Researcher: What surface does this 65-residue minibinder cover on its target, an ABC transporter ATPase from Flavobacteriales?

Target sequence: MQQSYNLFESLGNTSKVWLYLAERRLSDEEVRFTLENLSGFNATWSAHGKKLNSNATVLFNHIIVLAVDETLEVASGCSIDSSVHAIKKIGSALNVDFFNRMNVLVWNETDFMLVPFSQIRKNKGINYLNPLVSTLGEIRENWIIQS

Starting binder: NKIIKKIIKIIYEILKNIIKEEFQIYQKKAKESGDNDEAEDIAFYLLFLYQNIERLYYSLMKKLQ

A model of the two together, with the target as the first chain:
Amino acid sequence: MQQSYNLFESLGNTSKVWLYLAERRLSDEEVRFTLENLSGFNATWSAHGKKLNSNATVLFNHIIVLAVDETLEVASGCSIDSSVHAIKKIGSALNVDFFNRMNVLVWNETDFMLVPFSQIRKNKGINYLNPLVSTLGEIRENWIIQS
Amino acid sequence: NKIIKKIIKIIYEILKNIIKEEFQIYQKKAKESGDNDEAEDIAFYLLFLYQNIERLYYSLMKKLQ
């Protein structure tokens, strides 16, 4: 949780975010590969011919986070489409699906664990990351919710 | 074409925001009530709905290229 508190420190709380949760834990080498590809993509990520004020990373060996501070340039439909293609390319290279929304990350007091949401529906007191956050402010302040 | 894509994007963003807000409401309701199985089931179906709307959006945008 401390790592998400300062996430993308230069971007404002209203920045839009997109989350892509891997269907398995990524190794440290897979995280480095993912970070390299995200860095390459982010360097030229643009809308209407102008560079977006954006950033991207991998958290907890599980989740890709993309963010755009839209105070200057707003992400277009084409910009969002290109980011989805970039994530699909990474997933194909690693043989990992990043587009299954039916898993969540559960906090077990030492690490985040990947769990199908169906397994936590009937169990109370489980802390997990909200899979539907859409702003950086939510990640910084309200990302963990309890079943 | 361009106008149709713009309308679809606007609708998509509205639907995502509605689903997100409803998901938060029902997760809070489930947390505050120790045995509110219905609120938990609704939260699950909202997450499933979110996934399906996202998949539909990308399918539509691909066809309109």

Modeller: Its two helices cover the target's hydrophobic Met102, Phe117 and Leu132, along with charged Arg101, Arg121, Lys124 and Glu138. The structures are computed, so every effect on binding is a prediction, not a measurement.

Researcher: The first candidate combines Q24F, F44I and E54K. What changes?

Modeller: Binder Gln24 grazes target Asn130 and Glu138, Phe44 packs against target Met102, Phe117, Ser118 and Arg121, and Glu54 salt-bridges target Arg101. Together, the substitutions are predicted to weaken binding, so the start remains the working design. No reliable pose emerges, but lysine may repel Arg101.

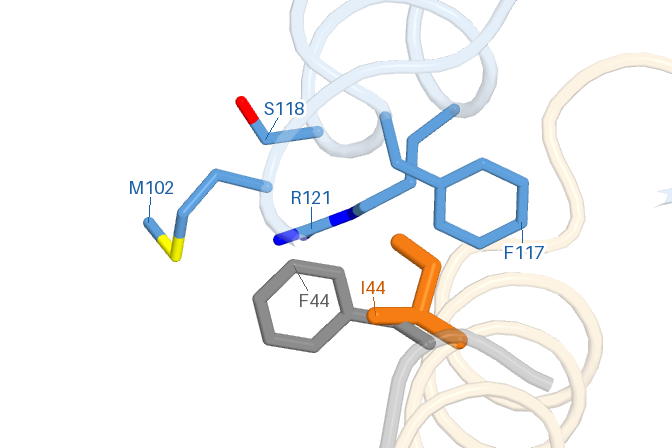
F44I, old side chain gray and new orange, with target Met102, Phe117, Ser118 and Arg121 in blue. In every panel, a dashed line is a polar contact in that particular model; the discussion ignores those that don't recur across predictions.

Researcher: And Y50G alone?

Modeller: Binder Tyr50 rests against target Arg101 and Leu132. Replacing it is expected to hurt. The pose is uncertain, but glycine presumably sacrifices that packing and loosens the helix.

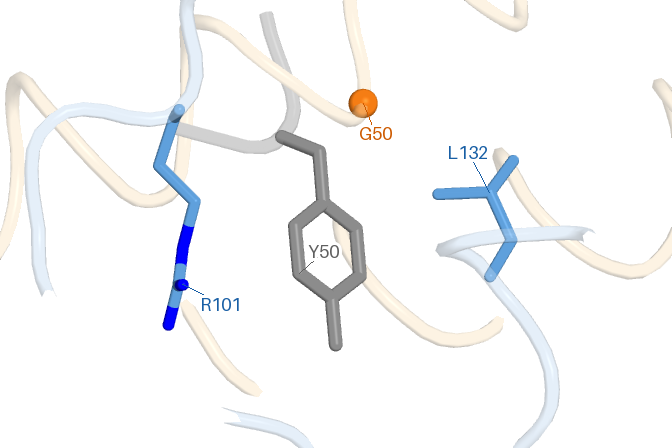
Y50G beside target Arg101 and Leu132.

Researcher: What about E40K with E54D?

Modeller: Binder Glu40 touches target Arg121 and pairs with Lys124, while Glu54 pairs with target Arg101. This candidate is predicted to diminish binding. Its contacts are unresolved; lysine may face repulsion, and the shorter aspartate may reach Arg101 poorly.

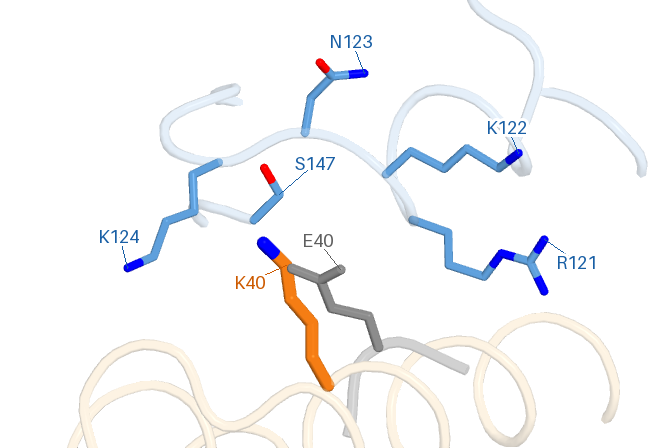
E40K near target Arg121 and Lys124.

Researcher: I19W with K31L?

Modeller: Binder Ile19 brushes target Leu132, and Lys31 lies against target Gln146. The pair is predicted to be deleterious. Without a dependable pose, crowding by the bulky tryptophan is only a guess.

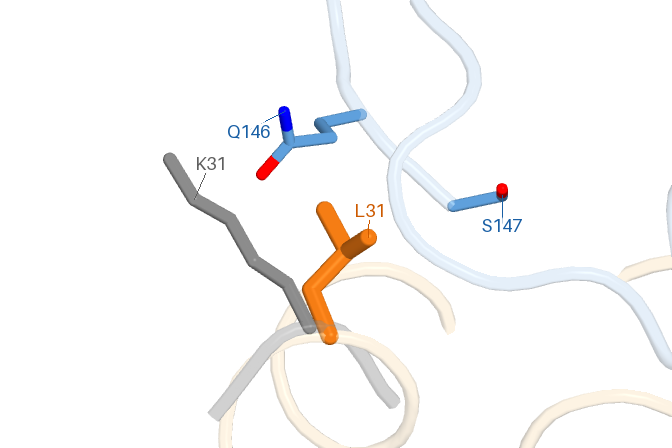
K31L overlaid on the working design's pose, near target Gln146 and Ser147.

Researcher: What does F23L do?

Modeller: Binder Phe23 nestles against target Phe117, Pro131 and Leu132. Leucine is predicted to weaken binding. Its placement is unclear, but this hydrophobic patch probably needs the larger, flatter ring.

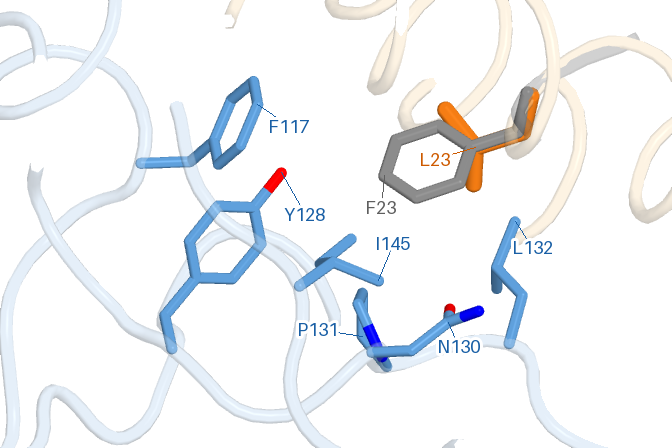
F23L overlaid on the working design's pose, near target Phe117, Pro131 and Leu132.

Researcher: K9A with Y57Q?

Modeller: Binder Lys9 touches target Gly77 and hydrogen-bonds to the Ala75 backbone; binder Tyr57 has no consistent partner. These substitutions are expected to hurt. The geometry is unsettled, though alanine may leave that surface uncovered.

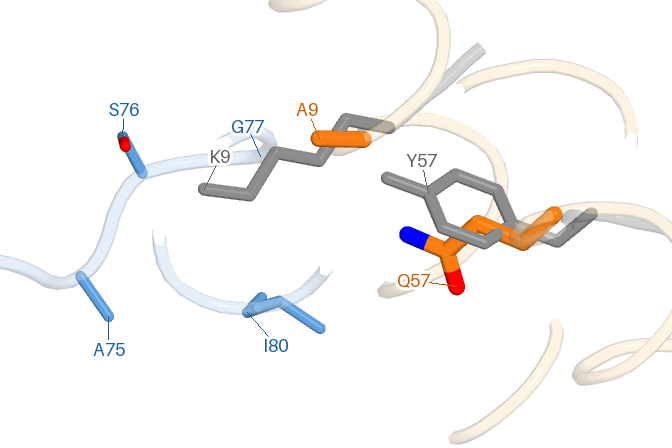
K9A and Y57Q near target Ala75, Gly77 and Ile80.

Researcher: G34E, D41K and Y45K together?

Modeller: Gly34, in the binder's loop, skims target Lys124, Asp41 salt-bridges target Arg121, and binder Tyr45 makes no lasting contact. The trio is predicted to diminish binding. No clear pose results, but reversing the charge facing Arg121 is a plausible cause.

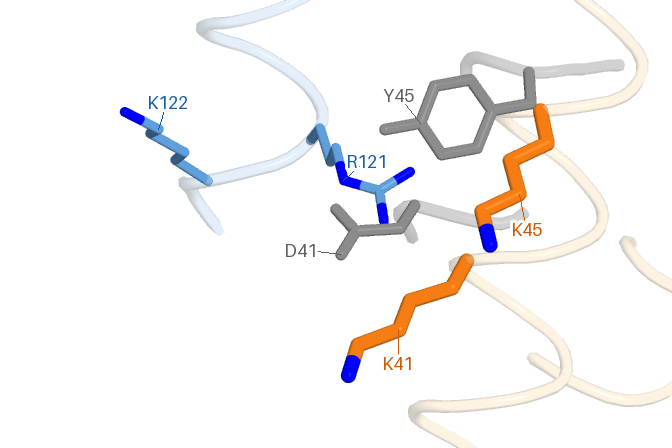
D41K and Y45K near target Arg121 and Lys122.

Researcher: F23S with Q51M?

Modeller: Binder Phe23 covers the hydrophobic patch, while Gln51 touches target Arg101 and Met102, hydrogen-bonding to the arginine's backbone. Changing both is predicted to be deleterious. The arrangement is uncertain, but serine likely loses packing, and methionine cannot replace the amide's hydrogen bond.

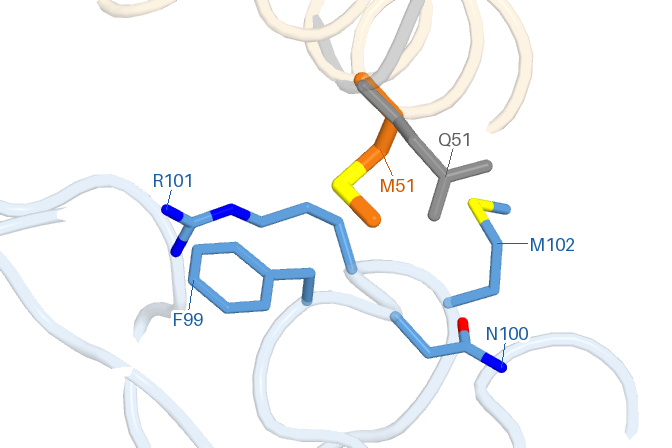
Q51M overlaid on the working design's pose, near target Arg101 and Met102.

Researcher: How about K6D with K20N?

Modeller: Binder Lys6 has no regular partner; Lys20 touches target Leu132, hydrogen-bonds to Ser134 and salt-bridges Glu138. This candidate is predicted to strengthen binding and becomes the working design. Binder Asn20 hydrogen-bonds to target Asn130, Glu138 and the Leu132 backbone, while binder Asp6 stays unengaged. The new bonds may contribute, but neither substitution is isolated.

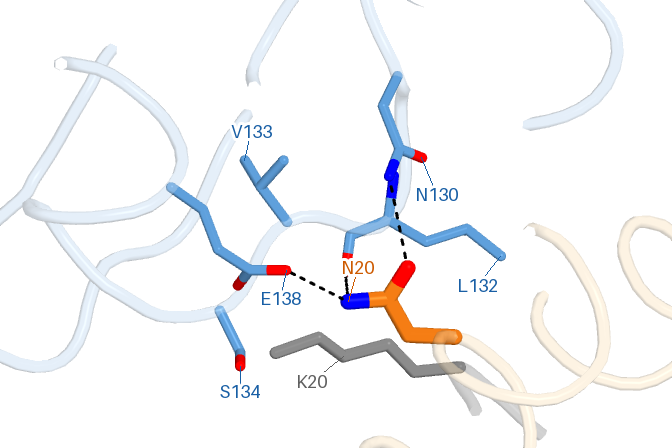
K20N among target Asn130, Leu132, Ser134 and Glu138.

Researcher: E40L with K62E?

Modeller: Binder Glu40 pairs with target Lys124; binder Lys62 lacks a steady contact. The combination is expected to hurt. There is no trustworthy pose, but losing the salt bridge could explain it.

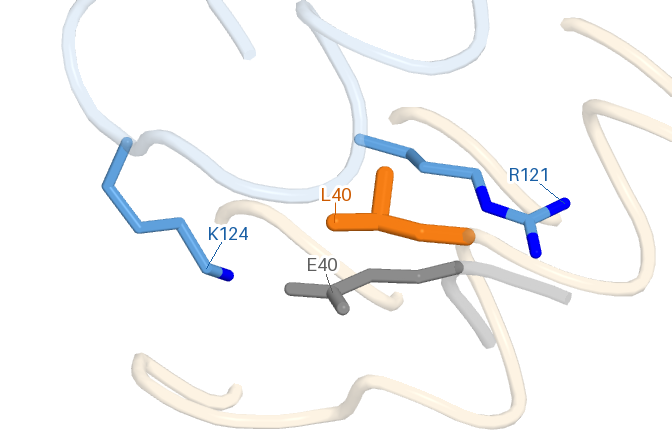
E40L beside target Arg121 and Lys124.

Researcher: F44E with Y58M?

Modeller: Binder Phe44 contacts target Met102, Phe117, Ser118 and Arg121, and Tyr58 meets target Val84 and Phe99. Predicted to boost binding, both substitutions are kept. Binder Glu44 loses Met102 but retains the other three, adding a salt bridge to Arg121, while Met58 preserves the tyrosine's contacts. Charge pairing may suit this edge of the patch better than a ring.

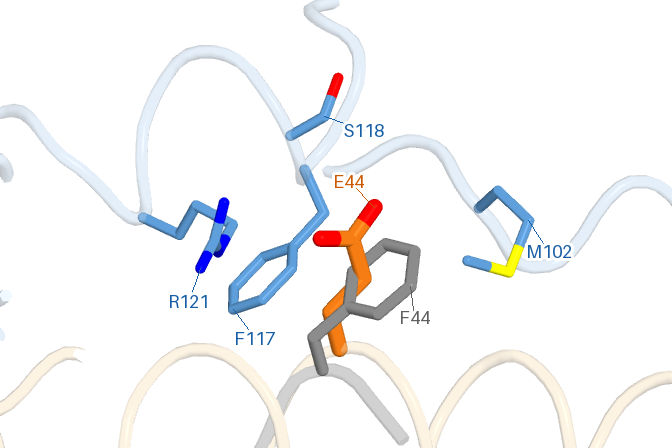
F44E with target Met102, Phe117, Ser118 and Arg121.

Researcher: Q27D, D37T and E54P?

Modeller: Binder Gln27 touches target Phe117 and hydrogen-bonds to Tyr128, Asp37 grazes target Arg121 and Lys122, and Glu54 pairs with target Arg101. This set is predicted to weaken binding greatly. Its contacts are unknown, but proline cannot form that salt bridge and probably distorts the helix.

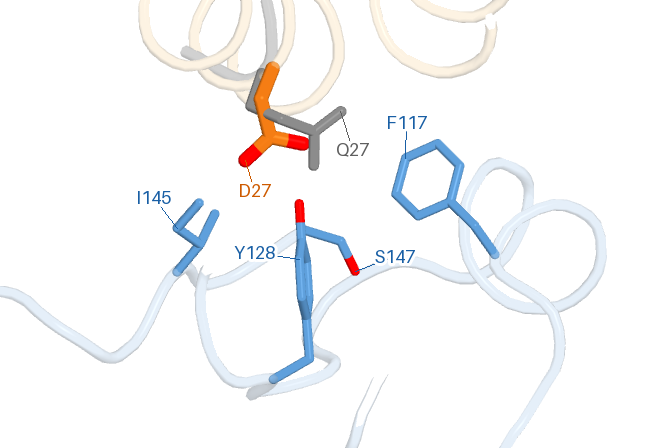
Q27D overlaid on the working design's pose, near target Phe117 and Tyr128.

Researcher: E44V with Y50Q?

Modeller: Binder Glu44 salt-bridges target Arg121, and Tyr50 leans on target Arg101 and Leu132. Replacing both is expected to hurt badly. No convincing pose emerges; losing a charge pair and an aromatic ring together may be responsible.

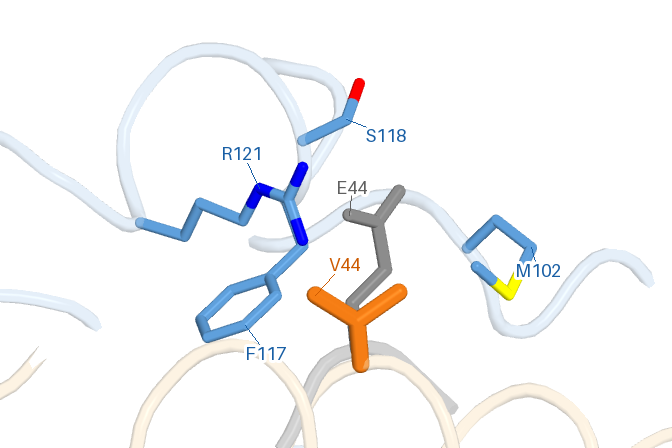
E44V near target Phe117, Ser118 and Arg121.

Researcher: And Y50Q with Q65R?

Modeller: Besides Tyr50, this replaces binder Gln65, which hydrogen-bonds to target Asp81. The pair is predicted to diminish binding. Binder Gln50 still touches target Arg101 and Leu132, and Arg65 salt-bridges target Asp81, so these contacts do not explain the decline. The previous candidate's steeper fall hints that Glu44 matters.

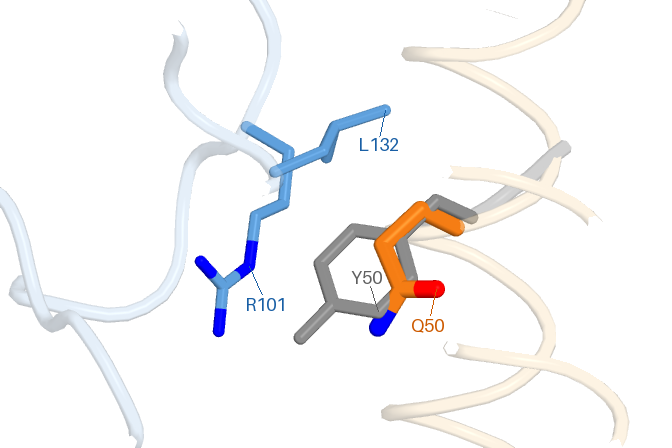
Y50Q beside target Arg101 and Leu132.

Researcher: K16R by itself?

Modeller: Binder Lys16 hydrogen-bonds to the backbones of target Val17 and Val133. Arginine is predicted to be beneficial and joins the working design. It keeps the Val17 bond, loses the other and lies against target Trp18, while binder Gln24 gains a hydrogen bond to target Glu138. The flat guanidinium group plausibly suits tryptophan's ring.

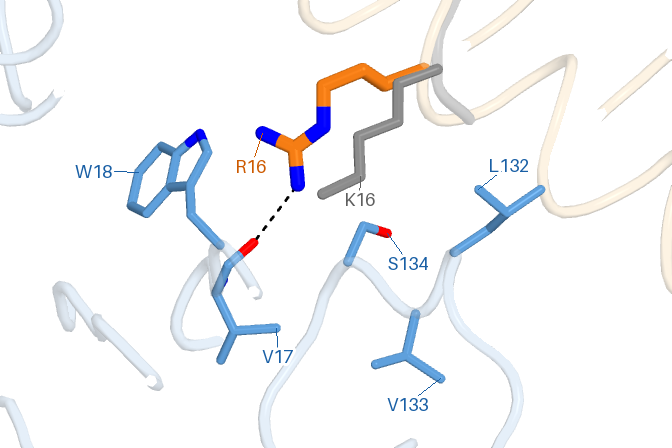
K16R near target Val17, Trp18 and Val133.

Researcher: K9Y, Q24N and Q65N?

Modeller: Binder Lys9 now contacts target Ala75, Ser76, Gly77 and Ile80, close to the target's own Lys16. The two glutamines hydrogen-bond to target Glu138 and Asp81, respectively. The set is expected to help and carries forward. Both asparagines keep those bonds, and binder Tyr9 covers target Ser76, Gly77 and Ile80, perhaps relieving repulsion between the lysines while preserving packing.

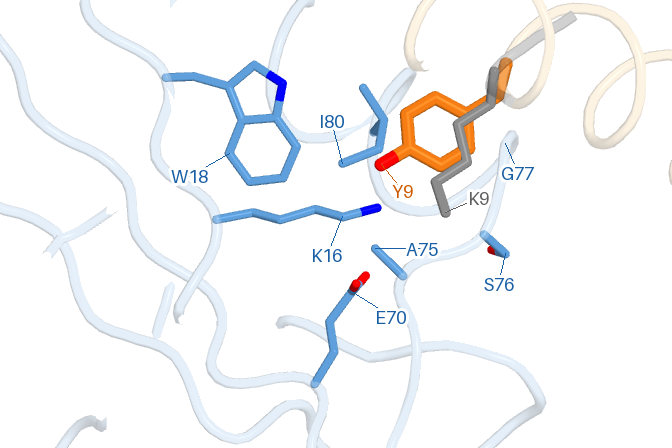
K9Y near target Lys16, Ser76, Gly77 and Ile80.

Researcher: K2R, N24D and E54R?

Modeller: Binder Lys2 brushes target His48 and Cys78, Asn24 bonds to target Glu138, and Glu54 touches target Phe99 and pairs with Arg101. This candidate is predicted to be strongly deleterious. Its pose is unresolved, but it may set like charges against both Glu138 and Arg101.

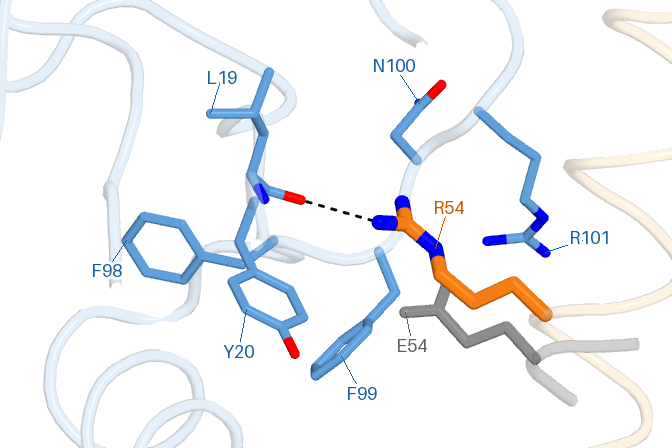
E54R near target Phe99 and Arg101.

Researcher: N20K, Y57F and K62E?

Modeller: Binder Asn20 hydrogen-bonds to target Leu132, Ser134 and Glu138. Binder Tyr57 now touches target Ile80 and bonds to the Gly77 and Asp81 backbones; binder Lys62 remains unengaged. These substitutions are predicted to strengthen binding and are retained. Binder Lys20 regains its Glu138 salt bridge and packs against target Leu132 and Val133, Phe57 keeps the Ile80 contact, and Glu62 finds no steady partner. Since swaps in both directions at position 20 accompany gains, neither residue is clearly preferable.

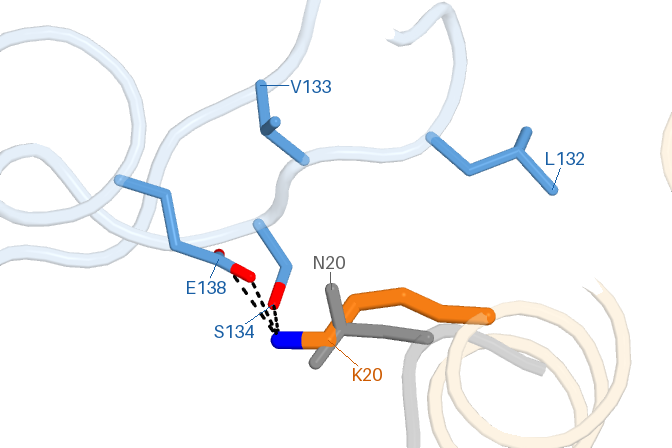
N20K among target Leu132, Val133, Ser134 and Glu138.

Researcher: Which design comes out best overall?

Modeller: The working design, carrying K6D, K9Y, K16R, Q24N, F44E, Y57F, Y58M, K62E and Q65N. Its interface is confidently modelled, and the substitutions together are predicted to boost binding greatly over the start.

Final binder: NKIIKDIIYIIYEILRNIIKEEFNIYQKKAKESGDNDEAEDIAEYLLFLYQNIERLFMSLMEKLN

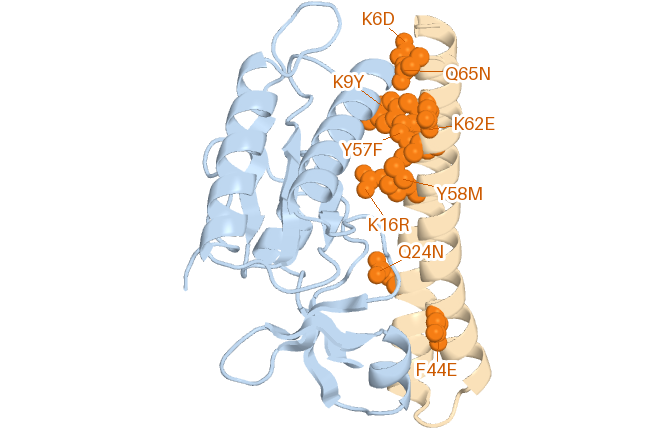
The final complex, target pale blue and binder pale orange, with substituted side chains as orange spheres.

Researcher: So what does this target want from a binder?

Modeller: The predictions favor aromatic rings at binder positions 23 and 50, around target Leu132, and arginine at 16 against target Trp18. Single substitutions support those choices.

Combined substitutions suggest, less directly, acidic residues at binder positions 40, 41, 44 and 54, facing target Lys124, Arg121 and Arg101, with glutamate's reach at 54. They also favor tyrosine at 9 and hydrophobic side chains at 57 and 58, over target Ile80 and Val84, while position 20 accommodates either lysine or asparagine as a partner for target Glu138.

The predictions argue against shrinking the rings at 23 and 50, neutralizing or reversing those acidic charges, and putting glycine or proline into the second helix.